Biochemist: This site on the ribosomal processing cysteine protease Prp mixes nonpolar side chains with polar groups that need new partners when they lose their water. How can a helical minibinder cover both?

The target sequence is: MIRVTIMQDSLGEPVGFVTEGHAEYAEAGRDIICAAVSVLVLNAVNSVEQFTEDGFQAEQEQESGKIRFHFTEEPSVSGRLLIRSMILGLEQIQEEYGTDYLRLQFEEV

The starting binder is: MSLEEVFEKMIDIFEDFLENGEDPEELIEKLEDLYEELKEEDSPAAILVKLAIKQFNTLLAANEEVDSDKAGKNVLDTLKQAFEQ

The predicted pose of the binder on its target:
Amino acid sequence: MIRVTIMQDSLGEPVGFVTEGHAEYAEAGRDIICAAVSVLVLNAVNSVEQFTEDGFQAEQEQESGKIRFHFTEEPSVSGRLLIRSMILGLEQIQEEYGTDYLRLQFEEV
Amino acid sequence: MSLEEVFEKMIDIFEDFLENGEDPEELIEKLEDLYEELKEEDSPAAILVKLAIKQFNTLLAANEEVDSDKAGKNVLDTLKQAFEQ
């Protein structure tokens, strides 16, 4: 199972996220879910970097594959849109394939 | 169709778009054709194609100065990066 935790500010705006989990299940369809999550997360980070001037930190732990991302300043309209688009994609995966493979969580910071 | 074949087909579609100077409507049409093919096979990989279309359109909406070539290149690079993992 993959877990994605979205950190929100007091207004409910996303300010960061953490992805966790291993593709330890060798069944068909689970590899596709991992691939879909990877595509969404990598696209969001790469797009914030290339198409916004937003300050952020992003780290990937090589062994676990864990990714941490957070804005270091107030995110722009574009930065918010890119992260919200990632969240909508993750919600779509949950809706289509169930929560056994991907769990999306929200925490206030 | 395997997960590898889906990635390879999407990568080929984005590479053709960039190399041949195709317009965005042609890119989306090819991706939608691939999506429909996968749905007819009941392939769970169809979601990857749907996400690529969404990512491309989101980039165009995120900043009016992002042209379709830059959006396509970013999606292509992301697909290649994810495929290698």

Structural biologist: The structures and outcomes here all come from computational assessment of the interface, not from experiment. Each design mutates the binder and is compared with its parent, the best design so far.

Biochemist: What happens with p.Leu3Ile in helix 1 and p.Ala82Ser in helix 4?

Structural biologist: The design ranks worse. Leu3 lies against target Asp31, Ile32 and Ala35; Ile3 keeps only Ile32 of these and adds target Arg30. Polar Ser82 just grazes target Val39, where alanine was nestled. Either mutation could be responsible.

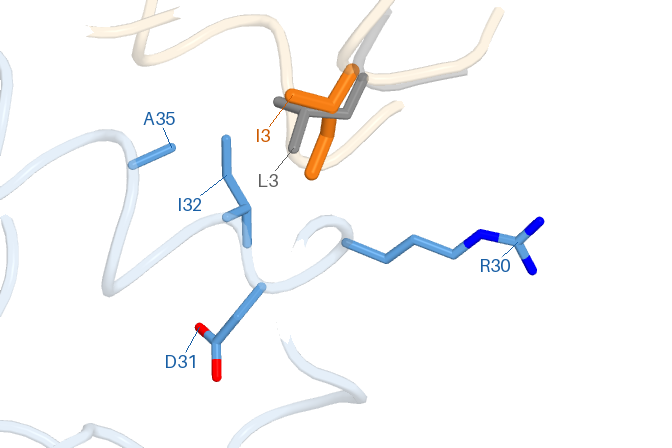
The p.Leu3Ile site, with the old side chain gray, the new one orange, and target Arg30, Asp31, Ile32 and Ala35 blue. Dashes in these pictures mark polar contacts in a single prediction; the text goes by what most predictions agree on, which may be fewer bonds.

Biochemist: And p.Leu59Phe, in helix 3?

Structural biologist: It is expected to reduce affinity greatly. Leucine meets target Phe51, while the ring also reaches target Ser47 and Leu82. Despite the added contact, it may be too bulky for this partly polar spot.

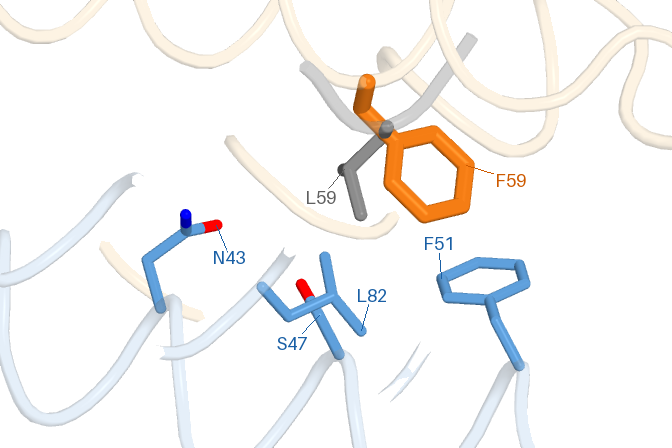
The p.Leu59Phe site with target Asn43, Ser47, Phe51 and Leu82.

Biochemist: What about p.Leu79Ile in helix 4?

Structural biologist: That ranks worse. A faint contact with target Val39 disappears, binder Phe7 loses that valine too, and binder Gln55 loses its hydrogen bond to the valine's backbone. Leu79 may help position other interface residues.

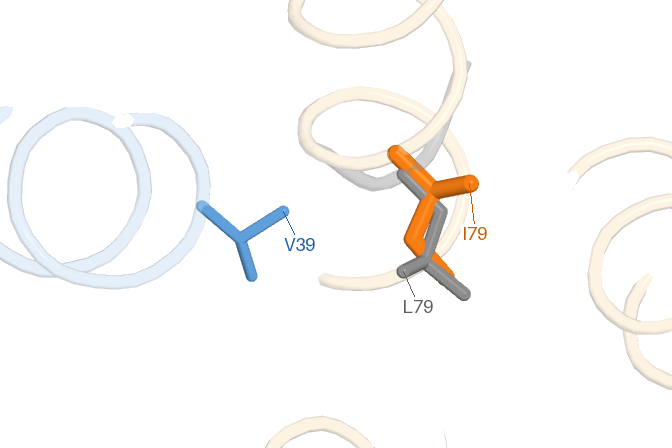
The p.Leu79Ile site with target Val39.

Biochemist: How does p.Ala82Gly fare?

Structural biologist: It is expected to reduce affinity. Without the methyl group, contact with target Val39 goes, and binder Gln55 and Thr78 lose their hold on it too. A small nonpolar group seems useful here.

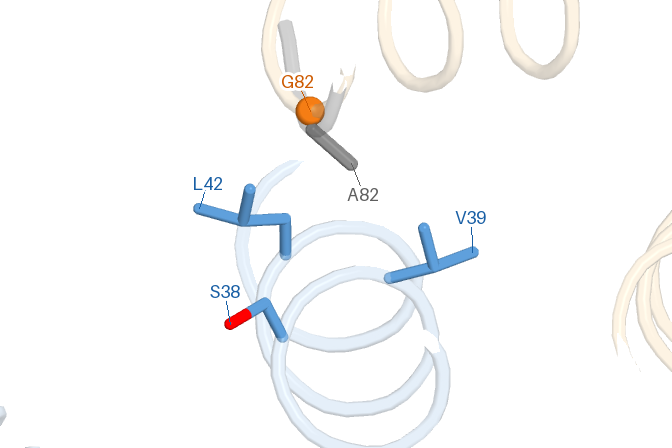
The p.Ala82Gly site with target Ser38, Val39 and Leu42.

Biochemist: Suppose p.Ala61Leu in helix 3 accompanies p.Gln85Tyr at the C-terminus?

Structural biologist: The pair ranks worse. Either residue at 61 only skims target Leu81, and Tyr85 gives up glutamine's marginal contacts with target Ser38, Leu42 and Gln60. Those differences don't clearly explain the result.

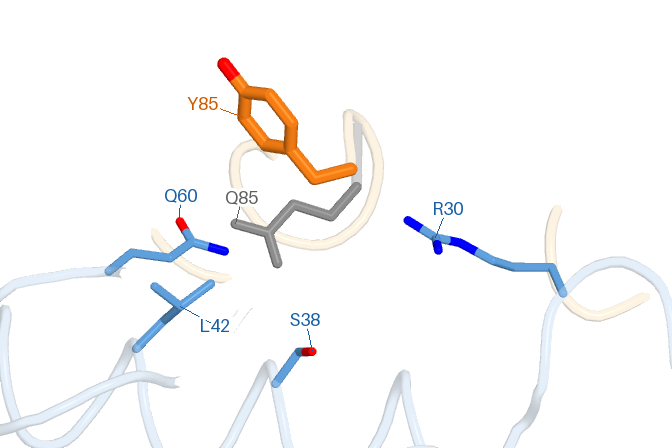
The p.Gln85Tyr site with target Arg30, Ser38, Leu42 and Gln60.

Biochemist: And p.Leu3Asn with p.Gln85Leu?

Structural biologist: This ranks far worse. Asn3 hydrogen-bonds to the backbone of target Arg30 but leaves target Asp31 and Ala35, while Leu85 stays peripheral. Lost nonpolar contact at position 3 is a plausible but unisolated cause.

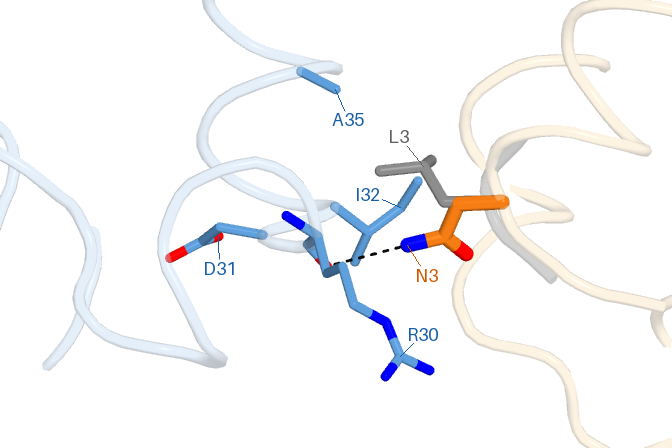
The p.Leu3Asn site with target Arg30, Asp31, Ile32 and Ala35.

Biochemist: What of p.Leu48Arg and p.Ala62Phe, both in helix 3?

Structural biologist: Together they rank far worse. In the parent, Leu48 covers target Ala35 and Ala36, and Ala62's backbone hydrogen-bonds to target Ser78. The mutant cannot be placed reliably, so buried charge and crowding are only guesses.

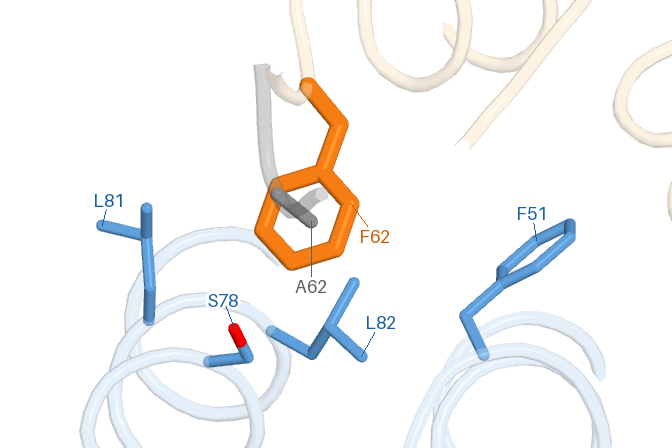
The p.Ala62Phe site with target Phe51, Ser78, Leu81 and Leu82.

Biochemist: How about p.Lys50His in helix 3 with p.Asn74Asp in helix 4?

Structural biologist: The ranking is essentially unchanged, so the parent stays. His50, like lysine, hardly reaches target Gln92. Asp74, shaped like asparagine, preserves the hydrogen bonds to target Asn43 and Ser47 and the contact with target Phe51.

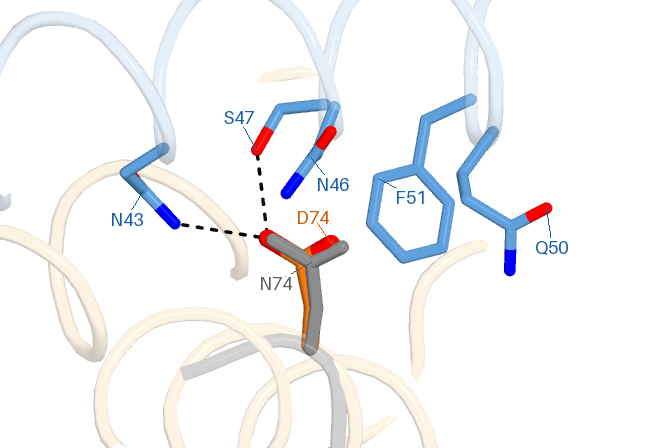
The p.Asn74Asp site with target Asn43, Ser47 and Phe51.

Biochemist: And p.Leu48Trp with p.Leu79Gly?

Structural biologist: They are expected to reduce affinity sharply. Trp48 adds target Ile32 to leucine's contacts, but Gly79 loses target Val39, and binder Leu3 and Phe7 leave target Ala35. Added bulk or lost support could be displacing helix 1.

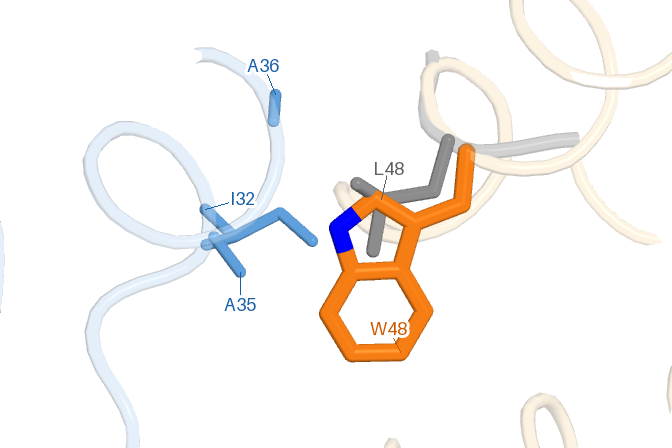
The p.Leu48Trp site with target Ile32, Ala35 and Ala36.

Biochemist: What does p.Leu48Met do alongside p.Leu59Trp?

Structural biologist: That design ranks far worse. Met48 adds contact with target Val39, and Trp59 adds target Leu82 and a hydrogen bond to target Ser47, while hydrogen bonds elsewhere are lost. Given Phe59, I suspect the large ring, though methionine may contribute.

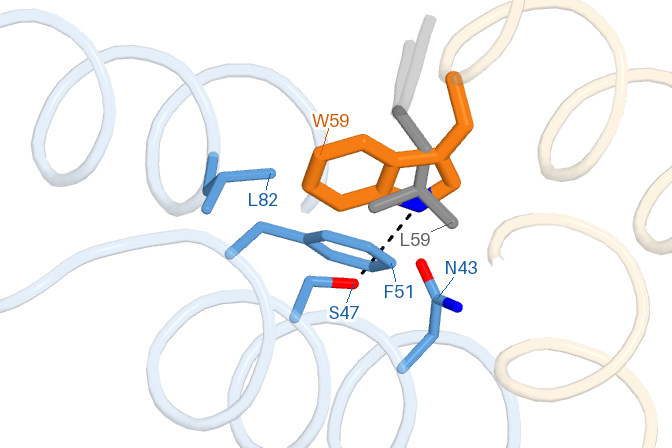
The p.Leu59Trp site with target Asn43, Ser47, Phe51 and Leu82.

Biochemist: What about p.Leu51Val in helix 3?

Structural biologist: It ranks worse. Leucine spans target Ala36 and Leu40, whereas valine meets target Val39 and Leu40. The longer reach to Ala36 probably matters.

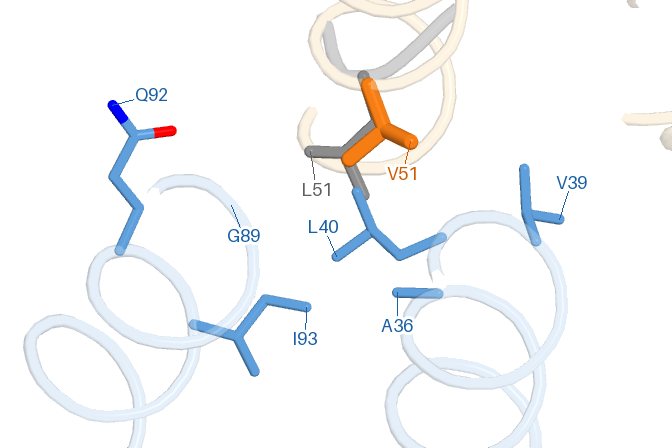
The p.Leu51Val site with target Ala36, Val39 and Leu40.

Biochemist: And p.Ile47Leu, one helical turn away?

Structural biologist: It ranks better and becomes the parent. Isoleucine only brushes the target, while leucine settles against target Ala36 and Ile93. Moving the branch point outward seems to improve the nonpolar fit, although hydrogen bonds to target Tyr97 and Ser85 are lost elsewhere.

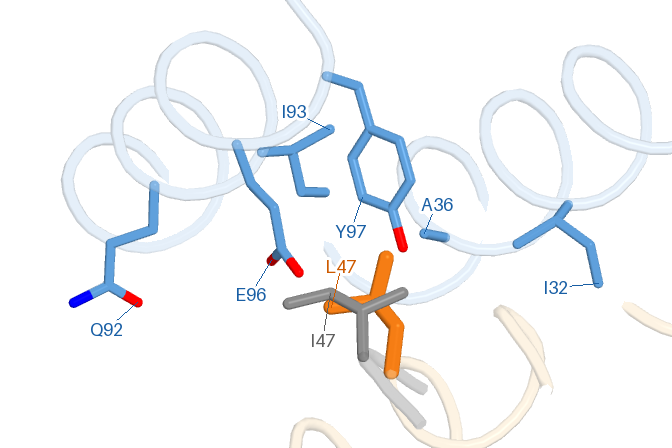
The p.Ile47Leu site with target Ile32, Ala36, Ile93 and Tyr97.

Biochemist: From there, what do p.Leu47Val and p.Asn74Leu do?

Structural biologist: They are expected to reduce affinity. The shorter Val47 loses target Ala36 and Ile93. Leu74 lies against target Asn46, Ser47, Gln50 and Phe51 but cannot make asparagine's hydrogen bonds. Both losses may count.

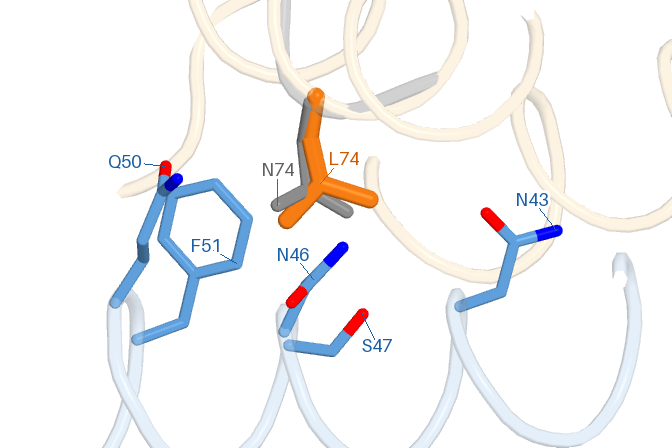
The p.Asn74Leu site with target Asn43, Asn46, Ser47, Gln50 and Phe51.

Biochemist: And p.Leu79Ser with p.Ala82Phe?

Structural biologist: The combination ranks far worse. Ser79 loses touch with target Val39, while Phe82 spreads across target Ala35, Ser38 and Val39. Binder Phe7 leaves that alanine and binder Gln55 loses its bond to that valine, suggesting a disturbed fit.

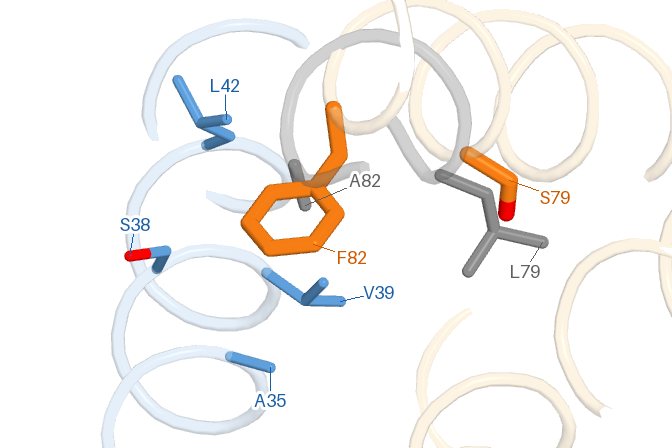
The p.Ala82Phe and p.Leu79Ser sites with target Ala35, Ser38, Val39 and Leu42.

Biochemist: How about p.Leu59Asn with p.Asp77Arg, the latter in helix 4?

Structural biologist: This is expected to enhance affinity, and both mutations carry forward. Asn59 keeps contact with target Phe51, and its amide hydrogen-bonds to target Asn43 and Ser47. Asp77 had no stable partner, but the long, positive Arg77 hydrogen-bonds to target Asn46 and forms a salt bridge with target Glu49. Both look complementary, though the credit cannot be divided.

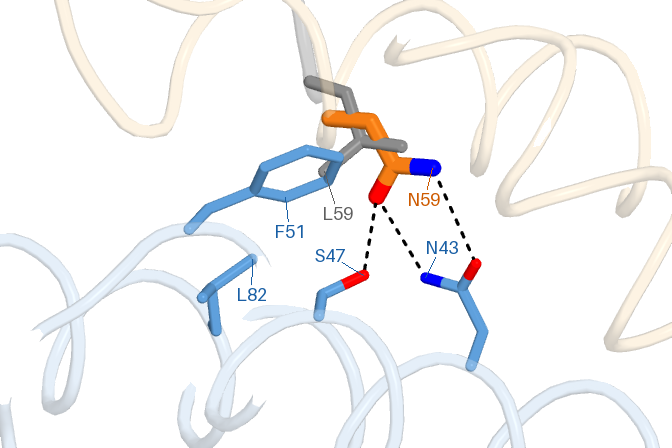
The p.Leu59Asn site with target Asn43, Ser47, Phe51 and Leu82.

Biochemist: What happens with p.Leu47Trp and, in helix 4, p.Lys70Leu?

Structural biologist: The design ranks far worse. Trp47 trades target Ala36 and Ile93 for the target's polar Gln92 and Glu96, perhaps because it cannot fit where leucine does. Either residue at 70 only grazes target Phe51.

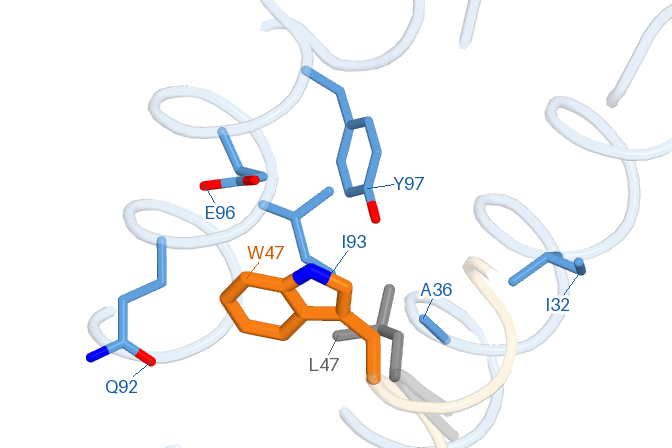
The p.Leu47Trp site with target Ala36, Gln92, Ile93, Glu96 and Tyr97.

Biochemist: And p.Pro44Glu with p.Lys54Glu, both in helix 3?

Structural biologist: They rank better, giving a new parent. Glu44 keeps proline's contacts with target Tyr25 and Ile32 and adds hydrogen bonds to target Tyr25 and Tyr97, whose hydroxyls suit a carboxylate. Glu54 loses lysine's hydrogen bond to target Gln92. That suggests Glu44 drives the gain, but no design isolates it.

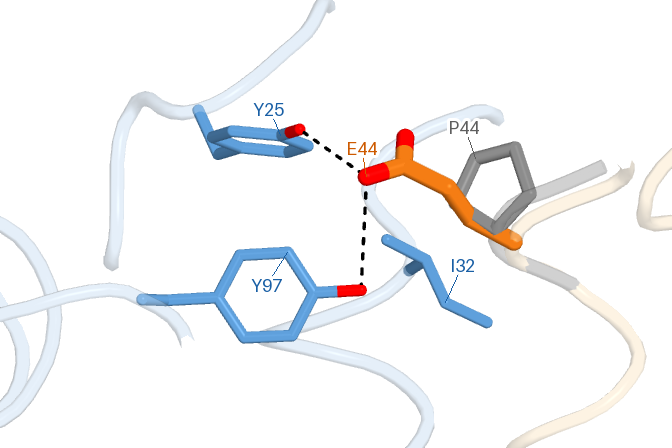
The p.Pro44Glu site with target Tyr25, Ile32 and Tyr97.

Biochemist: What about p.Pro24Ala in helix 2 with p.Asn57Lys in helix 3?

Structural biologist: It ranks about level with the parent, which is kept. Neither position steadily contacts the target before or after, which probably explains the indifference.

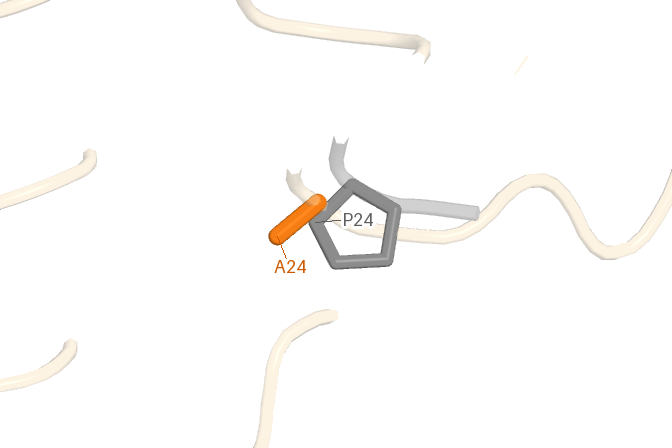
The p.Pro24Ala site, with no target residue close enough to draw.

Biochemist: Which design is best overall?

Structural biologist: The one carrying p.Pro44Glu, p.Ile47Leu, p.Lys54Glu, p.Leu59Asn and p.Asp77Arg. It ranks far better than the start, and its interface is predicted with confidence.

Its sequence is: MSLEEVFEKMIDIFEDFLENGEDPEELIEKLEDLYEELKEEDSEAALLVKLAIEQFNTNLAANEEVDSDKAGKNVLRTLKQAFEQ

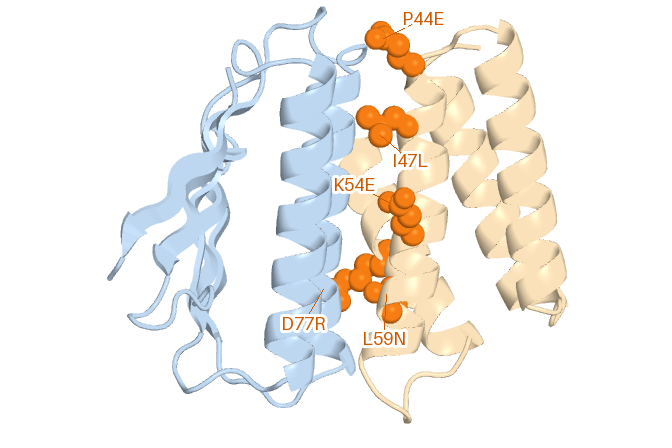
The final complex, with the target pale blue, the binder pale orange and side chains that differ from the start as orange spheres.

Biochemist: So what does this target want from a binder?

Structural biologist: The predictions favor moderately sized nonpolar side chains over target Ile32, Ala35, Ala36, Val39 and Leu40: leucines at binder positions 3, 47, 48 and 51, alongside Phe7, with Leu79 and a small Ala82 apparently in support.

Around that patch they favor matched polar groups. Binder Glu44 pairs with target Tyr25 and Tyr97, binder Asn59 with target Asn43 and Ser47, and binder Arg77 with target Asn46 and Glu49. The binder's Gln55, Thr58, Asn74, Thr78 and Gln81 supply further hydrogen bonds, and aspartate appears tolerated at 74.

They disfavor an aromatic ring at binder position 59, valine at 51, isoleucine at 79 and glycine at 82. Paired mutations also caution, less certainly, against large rings at 47, 48, 62 or 82, arginine at 48, and replacing Leu3. Touching more of the target is not enough; size and polarity appear to need to match the surface beneath.